A binder at this site has to cover exposed hydrophobic side chains on a set of β-strands while accommodating the charged residues and backbone groups among them. Burying the first is favorable, but burying the others without partners is costly. The target is an Sm domain-containing protein from Entamoeba, and the binder is a nanobody. All structures and outcomes here come from calculation, not from experiment.

Target sequence: MDKQLPTQILLEWINTKVWIILKSQREFVGIMKGIDEYTNIILQDCIEYEIKDNKENYQTQHKLILVSGNGIDMISKGEKTDL

Starting nanobody: EVQLVESGGGLVQAGDSLRLSCTASGRSVSIEIAAWFRQAPGKEREFVSVIDVSDGITDYADSVRGRFSISADSAKNTVYLQMNSLKPEDTAVYYCAVILSGPELIRSGRGGLLHWGQGTQVTVSS

Modelled complex:
């Protein structure tokens, strides 16, 4: 599991499922459709995960979403539960 | 070099319509996927609409569904966003974002590189 990869390596992951963790602790799992040089990422068929203060796990579905690169803590190839 | 030219923004009244366009220019490139995003002051850039140009499949954010329509003219390398029944909450800078295809992009490993327009302001007054 790699953190903070160069854009050139991430371009090899286009059209694959990725798991993104934000510094805010929000997580996104979706198909990476595009990336720019600032690591802004477009995900398709994305599930957003957020654990609230009461420890409830909330899931939001996004058909397409932009994840801002400056908020990303980790990007991993594969499903959230991959080992 | 790829250039994206956005147009069609402006100041309108609630209930009005606007049509945004986004044209990709550049040698031997075509739009594969195009999307519109928007950013209101103090907010994150949010998804508005997407089209997969190869099969014509579209999708929309719930906030604009039924009011906005995305389309493409692949012969002109242009994507449009028709915005009807505009509301003050639609006020934002609208950005087109495209994923391009072409032989040179694929050979250079840039076939997934996202290109952004510079944005066009849409202001809807009540």
């Amino acid at each position: 599991m790699d953190k903070q990869l160069p854009t050139q390596i991430l371009l090899e992951w286009i059209n694959t499922k990725v798991w993104i963790i934000l510094k805010s602790q929000r997580e996104f799992v979706g198909i990476m459709k595009g990336i720019d040089e600032y690591t802004n990422i477009i995900l398709q068929d994305c599930i957003e995960y957020e654990i609230k203060d009461n420890k409830e796990n909330y899931q939001t579905q996004h058909k397409l979403i932009l994840v801002s690169g400056n908020g990303i803590d980790m990007i991993s190839k594969g499903e959230k539960t991959d080992l | 070099e790829v250039q994206l030219v956005e147009s069609g923004g402006g100041l309108v009244q609630a209930g009005d319509s606007l049509r945004l366009s986004c044209t990709a220019s550049g040698r031997s490139v075509s739009i594969e996927i195009a999307a519109w995003f928007r950013q209101a002051p103090g907010k994150e850039r949010e998804f508005v609409s997407v089209i997969d140009v190869s099969d014509g499949i579209t999708d929309y954010a719930d906030s604009v569904r039924g009011r906005f329509s995305i389309s493409a003219d692949s012969a002109k390398n242009t994507v449009y966003l028709q915005m009807n029944s505009l509301k003050p909450e639609d006020t934002a800078v609208y950005y087109c974002a495209v994923i391009l295809s072409g032989p040179e992009l694929i050979r250079s490993g840039r076939g997934g590189l996202l290109h952004w327009g510079q944005g066009t302001q849409v202001t809807v007054s009540s």

Numbering runs sequentially along each chain, not by an antibody scheme, and residues are the binder's unless marked as the target's. At the start, framework residues Phe37, Arg45 and Phe47, with Val50 of CDR2, cover target Ile42, Leu64 and Leu66. In CDR3, Gly112 and Leu114 form backbone hydrogen bonds with target Ile35, and just beyond them Trp116 hydrogen-bonds to target Asp36.

The first step combines Ile33→Val in CDR1 with Ile99→Val, Gly112→Pro and Leu114→Phe in CDR3. Ile33 grazes target Lys33, Ile99 rests on target Lys33 and Gly34, and Gly112 and Leu114 hold the target's backbone. Predicted binding moves downward, and no reliable pose emerges. Proline lacks an amide hydrogen and restricts the backbone, so it may disturb that pairing.

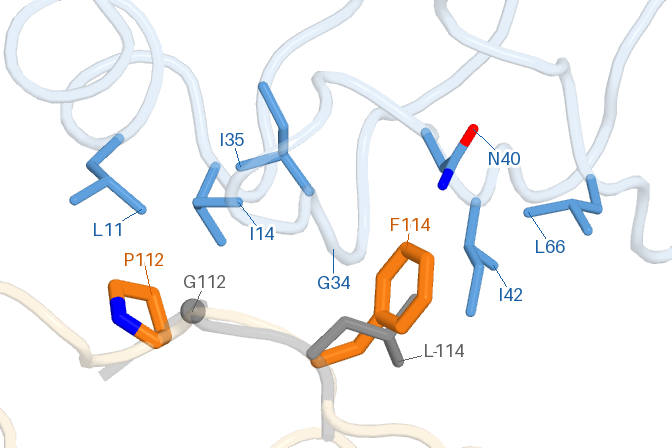
Leu114→Phe and Gly112→Pro near target Ile35 and Ile42, with old side chains gray, new ones orange and target residues blue. Each close-up shows one of several predicted models, with close polar atoms joined by dashes; the text counts only contacts that most of the models share.

Next come Ile33→Leu, Ala35→Ser, Asp59→Ile and Gly109→Ser, at positions that only brush target Lys33, Leu64, Lys63 and Leu11, respectively. The variant is expected to fall short of the starting design. Its placement is uncertain, and such faint original contacts do not explain the loss.

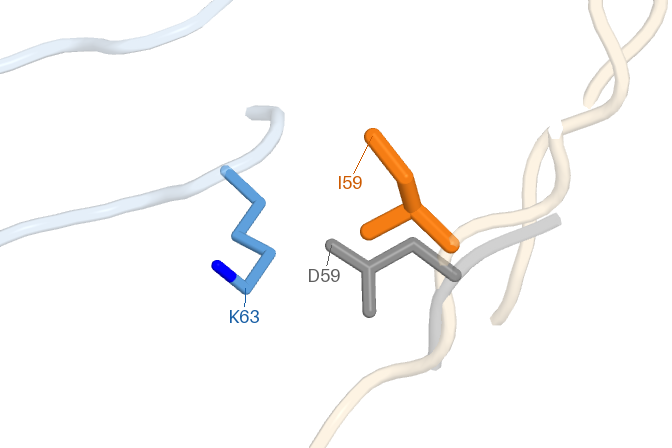
Asp59→Ile beside target Lys63.

Ala35→Gly and Asp59→Tyr revisit two of those positions, along with Leu114→Gly, where leucine lies against target Ile35, Asp36 and Ile42. In the prediction, this variant badly underperforms the start and has no dependable pose. Glycine at 114 plausibly removes hydrophobic cover and loosens a hydrogen-bonded stretch of backbone.

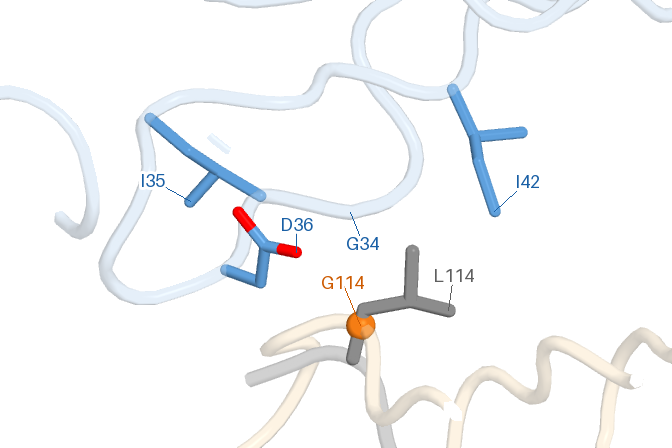
Leu114→Gly by target Ile35, Asp36 and Ile42.

The following step makes Ile99→Val, Arg107→Glu, Gly111→Pro and Leu113→Gln, all in CDR3. Ile99 sits on target Lys33 and Gly34 and Leu113 on target Asp36, while the other two have no lasting contact. Predicted binding stays about level, so the starting design is kept. Val99 and Gln113 touch only lightly, Pro111 skims target Leu11 and Ile14, and Leu114 gains target Gly34. These four positions seem to have some latitude.

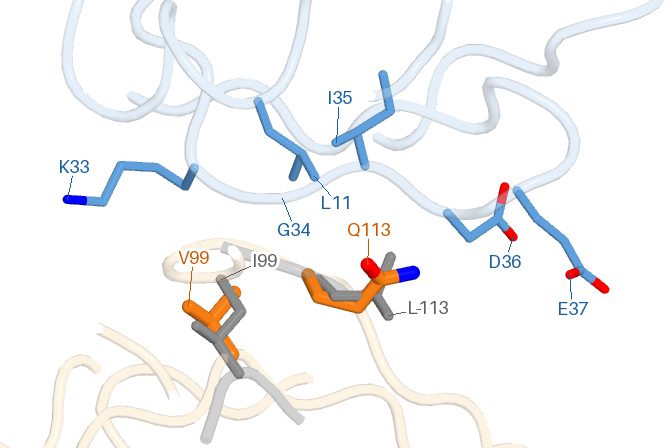
Leu113→Gln and Ile99→Val near target Leu11, Lys33, Gly34 and Asp36.

Asp59→Leu, Ala97→Leu, Ile99→Leu and Gly112→Ser follow. Asp59 and Ala97 just reach target Lys63 and Ile42, Ile99 covers target Lys33 and Gly34, and Gly112 bonds to target Ile35. The variant is expected to fall far short of the start, and its pose is unresolved. Larger side chains at 97 or 112 may crowd the interface.

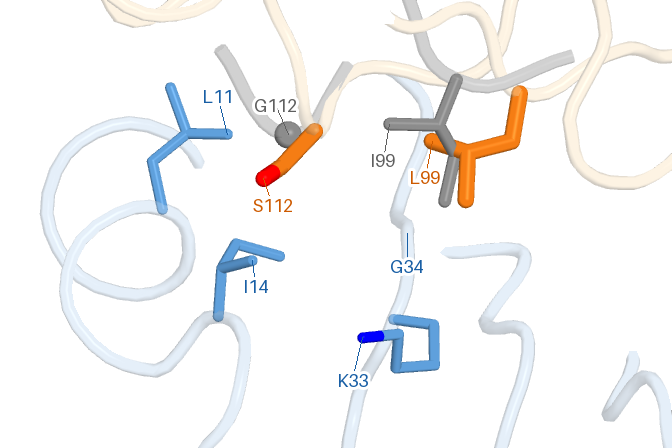
Gly112→Ser and Ile99→Leu near target Leu11, Ile14, Lys33 and Gly34.

Asp59→Tyr and Gly112→Pro now appear with Leu113→Gly, altering the faint contact with target Lys63, a backbone partner of target Ile35 and the packing on target Asp36. The modelled binding greatly underperforms the start, again without a trustworthy pose. All three variants that replace Gly112 behave poorly, which suggests that the loop needs glycine there, though none changes it alone.

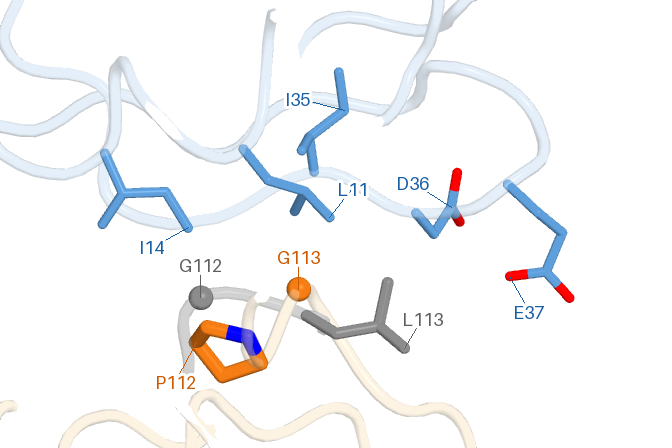
Gly112→Pro and Leu113→Gly near target Ile35 and Asp36.

Another step joins Ile33→Val, Ile99→Val, Leu113→Asp and Leu114→Met. The isoleucines lie by target Lys33, and both leucines touch target Asp36. The predicted direction is downward. Met114 keeps the backbone bond and adds target Asn40, but Val99 loosens and Asp113 no longer packs on target Asp36. Repulsion between the two aspartates is one possible cause.

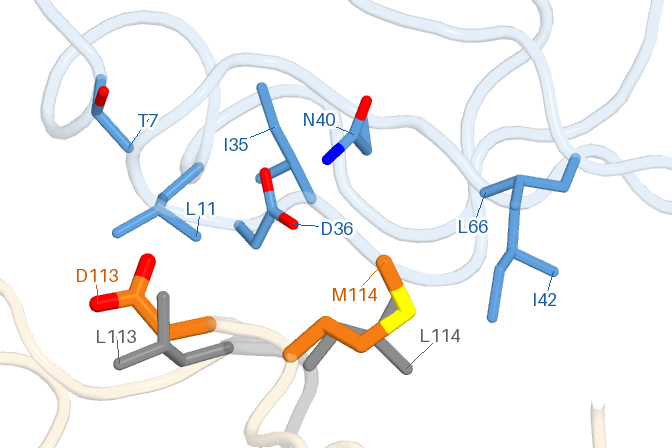
Leu114→Met and Leu113→Asp near target Ile35, Asp36, Asn40 and Ile42.

Ile99→Val is then paired with Ser101→Thr and Gly111→Pro. Of the old residues, only Ile99 has steady contacts, with target Lys33 and Gly34. The variant is expected to roughly equal the start, which stays in place. Val99 makes lighter contact, Thr101 makes none and Pro111 grazes target Leu11 and Ile14, so the extra carbon of isoleucine appears to contribute little.

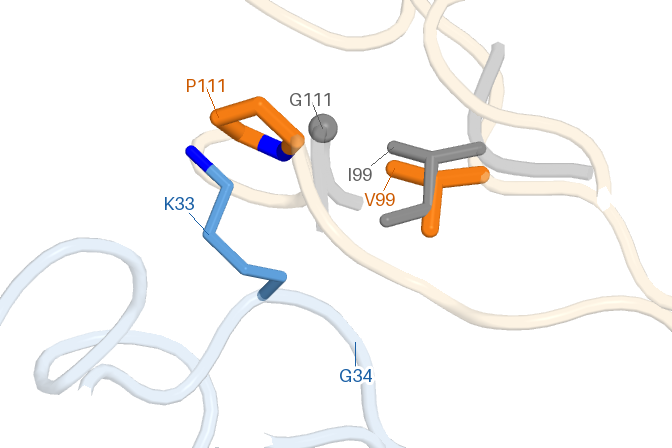
Ile99→Val and Gly111→Pro, with target Lys33 and Gly34.

The next changes are Val29→Ile, Ile33→Phe, Val50→Leu and Leu114→Met. Val29 has no stable contact, Ile33 grazes target Lys33, Val50 meets target Leu64, and Leu114 lies on target Ile35, Asp36 and Ile42. In the prediction, the variant far outperforms the start and becomes the best design so far.

The pose shifts, and Phe33 spans target Lys33, Ile42 and Leu64. Leu50 reaches target Ile42, Leu64, Ile65 and Leu66, and Met114 adds target Asn40. Asp52 gains a hydrogen bond to target Gln44, while Phe47 picks up target Leu66 as Trp116 leaves it. Fuller burial of the hydrophobic patch is the likely reason, though the changes share the credit.

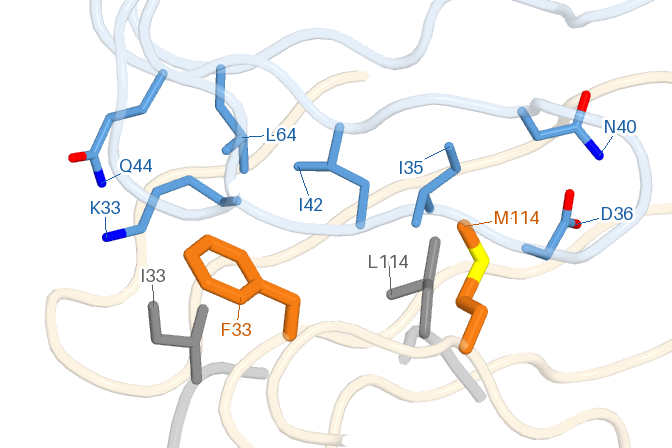
Leu114→Met and Ile33→Phe against target Lys33, Ile35, Asn40, Ile42 and Leu64.

On this new background come Phe33→His, Asp52→Phe, Ile99→Tyr and Gly109→Tyr. Phe33 and Asp52 hold the contacts just described, Ile99 rests on target Gly34, and Gly109 brushes target Leu11. Predicted binding drops sharply, with no credible pose. Histidine is a polar cover for a greasy patch, phenylalanine cannot replace the hydrogen bond of Asp52, and the tyrosines add bulk, so several causes are plausible.

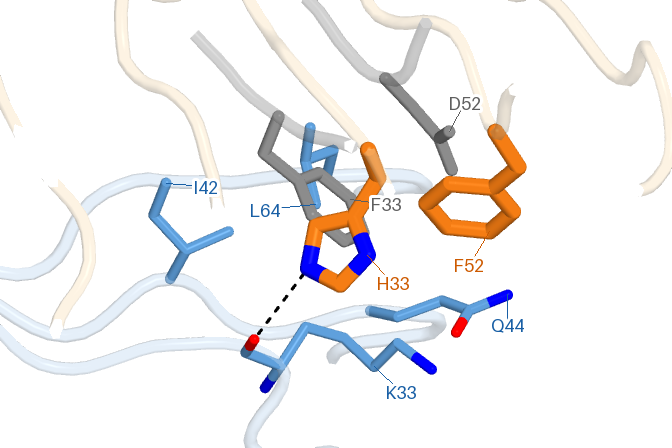
Phe33→His and Asp52→Phe near target Lys33, Ile42, Gln44 and Leu64.

Ala35→Ser, Ile51→Leu, Gly109→Arg and Leu113→Arg act on the periphery. Ala35 has no steady partner, Ile51 skims target Leu64, and the other two lightly touch target Leu11. The variant is expected to fall short of the best design so far. Arg113 settles on target Leu11, Arg109 finds no partner, and Met114 loses target Asn40. These small shifts offer no clear explanation.

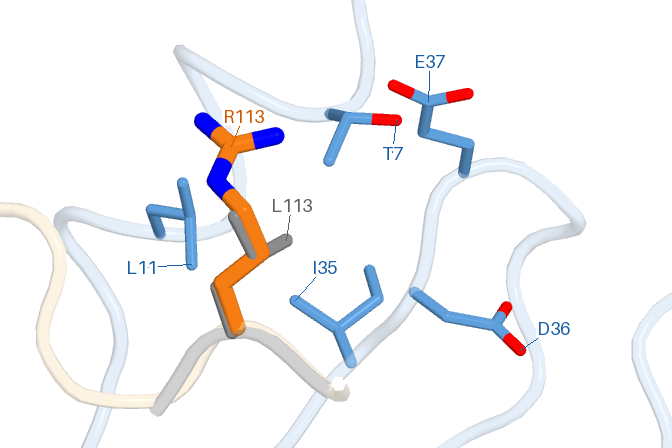
Leu113→Arg near target Thr7, Leu11 and Asp36.

Ile57→Val in CDR2 is tried with Leu105→Ala, Ile106→Glu and Gly111→Pro. Ile57 leans on target Lys63, Gly111 grazes target Leu11 and Ile14, and the others make no regular contact. The modelled binding outperforms the best design so far, and all four changes are kept. Val57 packs on target Leu64, Phe37 gains target Asn40 and Trp116 gains target Tyr38. Proline may stiffen the loop, but it brought no net gain in two earlier combinations.

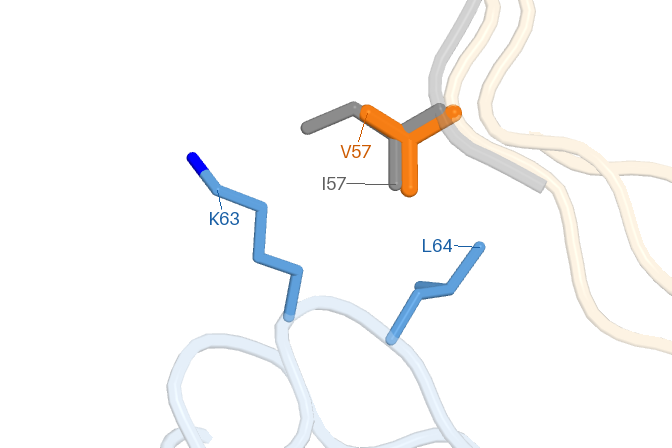
Ile57→Val beside target Lys63 and Leu64.

Phe33→Leu, Asp59→Glu and Arg110→Gly come next. Phe33 bridges target Lys33, Ile42 and Leu64, Asp59 brushes target Leu64 and Ile65, and Arg110 has no fixed partner. Predicted binding turns steeply downward. Leu33 keeps the two hydrophobic partners but loses target Lys33, while the other positions change little in contact. Leucine probably cannot match the breadth of the ring.

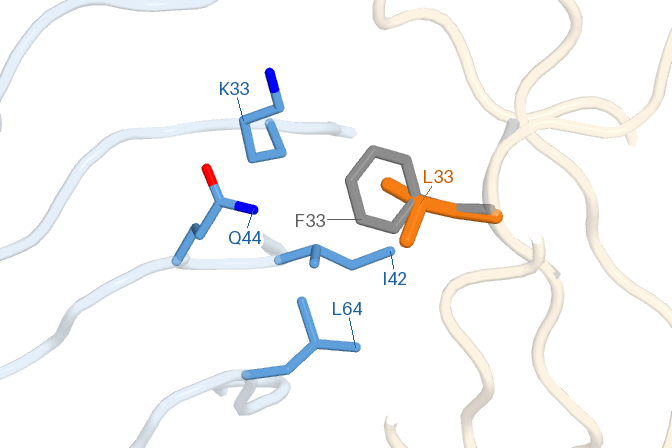
Phe33→Leu among target Lys33, Ile42 and Leu64.

Ile99→Val returns with Arg110→Leu and Leu113→Lys. Ile99 lies on target Gly34, Arg110 remains unengaged, and Leu113 now packs on target Leu11. The variant is expected to surpass the best design so far, and it is carried forward. Leu110 and Lys113 both pack on target Leu11, Val99 touches only lightly, and Met114 trades target Asn40 for Gly34. Better cover of that helical leucine may help, since lysine also offers a hydrocarbon stem.

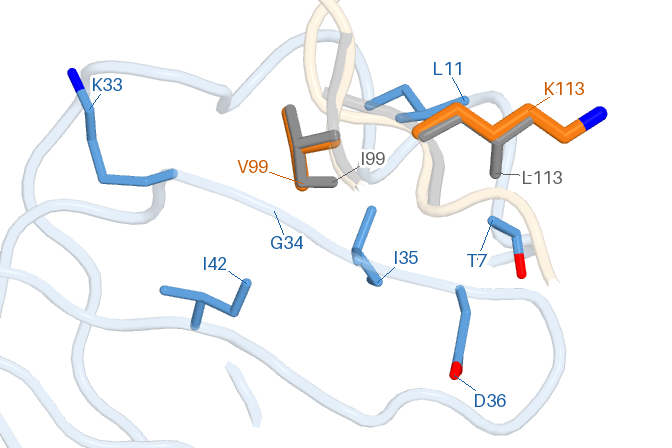
Ile99→Val and Leu113→Lys near target Leu11, Lys33 and Gly34.

Then Phe33→Ile, Leu110→Arg, Lys113→Leu and Met114→Phe are combined. Phe33 holds its three partners, Leu110 and Lys113 cover target Leu11, and Met114 runs along target Gly34, Ile35, Asp36 and Ile42. In the prediction, the variant greatly underperforms the best design so far. Ile33 misses target Leu64, Arg110 leaves target Leu11, and Phe114 keeps its backbone bond but no longer packs on target Gly34 or Ile35. Trp116 also loses its hydrogen bond, so the rigid ring at 114 may fit poorly.

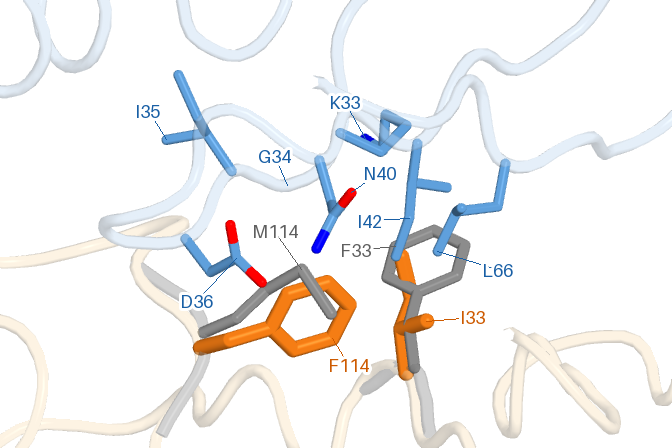
Met114→Phe and Phe33→Ile near target Lys33, Ile35, Asp36 and Ile42.

Phe33→Ile is also tested with Lys113→Arg and Met114→Leu, replacing residues that cover the hydrophobic patch, target Leu11 and the strand around target Ile35. Predicted binding falls a long way. Arg113 keeps target Leu11, but Ile33 again misses target Leu64, Leu114 loses target Gly34 and Ile42, and Leu50 leaves target Leu66. A new salt bridge from Glu32 to target Lys33 apparently cannot make up for the thinner packing.

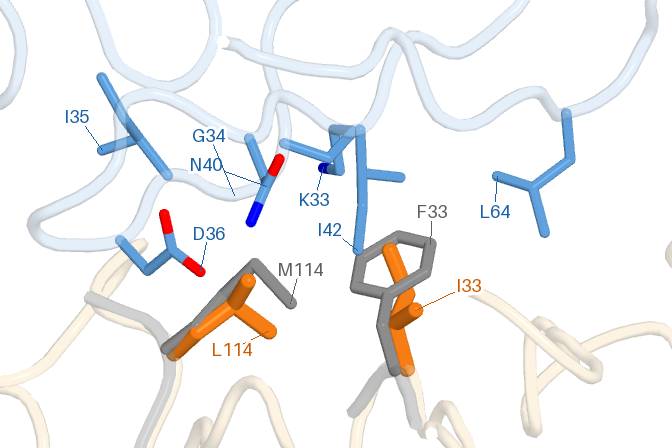
Met114→Leu and Phe33→Ile near target Lys33, Gly34, Ile42 and Leu64.

Leu50→Val, Val57→Ile and Leu110→Arg restore three starting residues. Leu50 covers target Ile42 and Leu64 through Leu66, Val57 touches target Lys63 and Leu64, and Leu110 sits on target Leu11. The variant is expected to about equal the best design so far, which is retained. Val50 keeps only target Ile42 and Leu64, Ile57 keeps target Lys63, and Arg110 disengages. The lost contacts seem dispensable, which cautions against crediting these positions with the earlier gains.

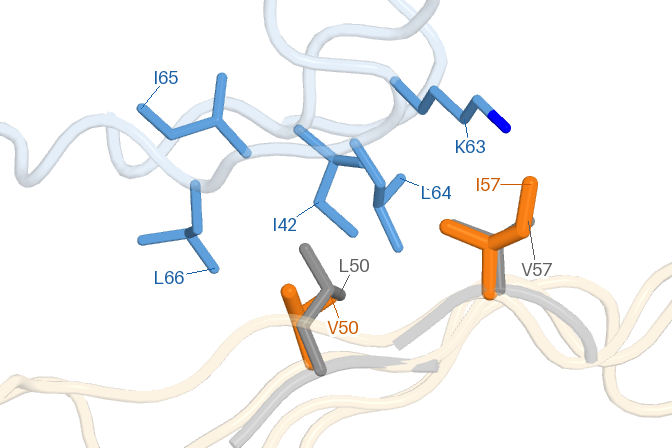
Leu50→Val and Val57→Ile by target Ile42, Lys63, Leu64 and Leu66.

The best design overall is the one completed by Ile99→Val, Arg110→Leu and Leu113→Lys. It is predicted to bind far better than the start, with a confidently modelled interface.

Final sequence: EVQLVESGGGLVQAGDSLRLSCTASGRSISIEFAAWFRQAPGKEREFVSLIDVSDGVTDYADSVRGRFSISADSAKNTVYLQMNSLKPEDTAVYYCAVVLSGPEAERSGLPGKMHWGQGTQVTVSS

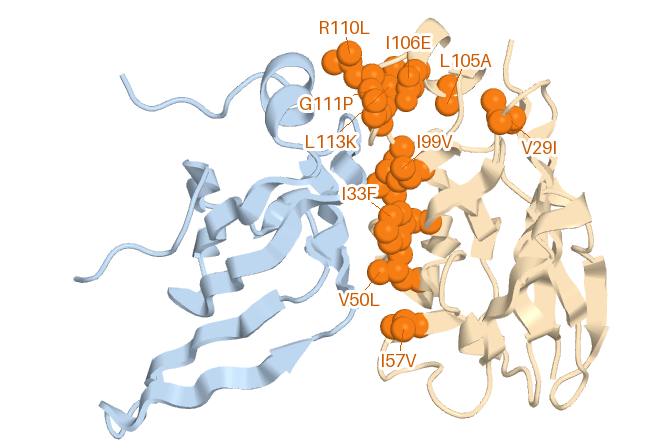
The final complex, with the target pale blue, the binder pale orange and side chains that differ from the start as orange spheres.

For this target, the predictions favor a broad, nonpolar ring at binder position 33, spanning target Lys33, Ile42 and Leu64, and a flexible methionine at 114, lying along target Gly34 to Asp36 and onto Ile42. Methionine does not suffice in every setting, and the strongest designs have both. They also keep the backbone bonds from Gly112 and residue 114 to target Ile35, the hydrogen bonds from Asp52 to target Gln44 and from Trp116 to target Asp36, and Phe37 and Phe47 over target Leu66.

Positions 50, 57 and 99 accept modest aliphatic side chains, while 110 and 113 tolerate either leucine or a long basic residue. The predictions argue against smaller or polar residues at 33, glycine or phenylalanine at 114, replacing Gly112 or Asp59, and possibly an acid at 113, although each of these was tested only alongside other changes.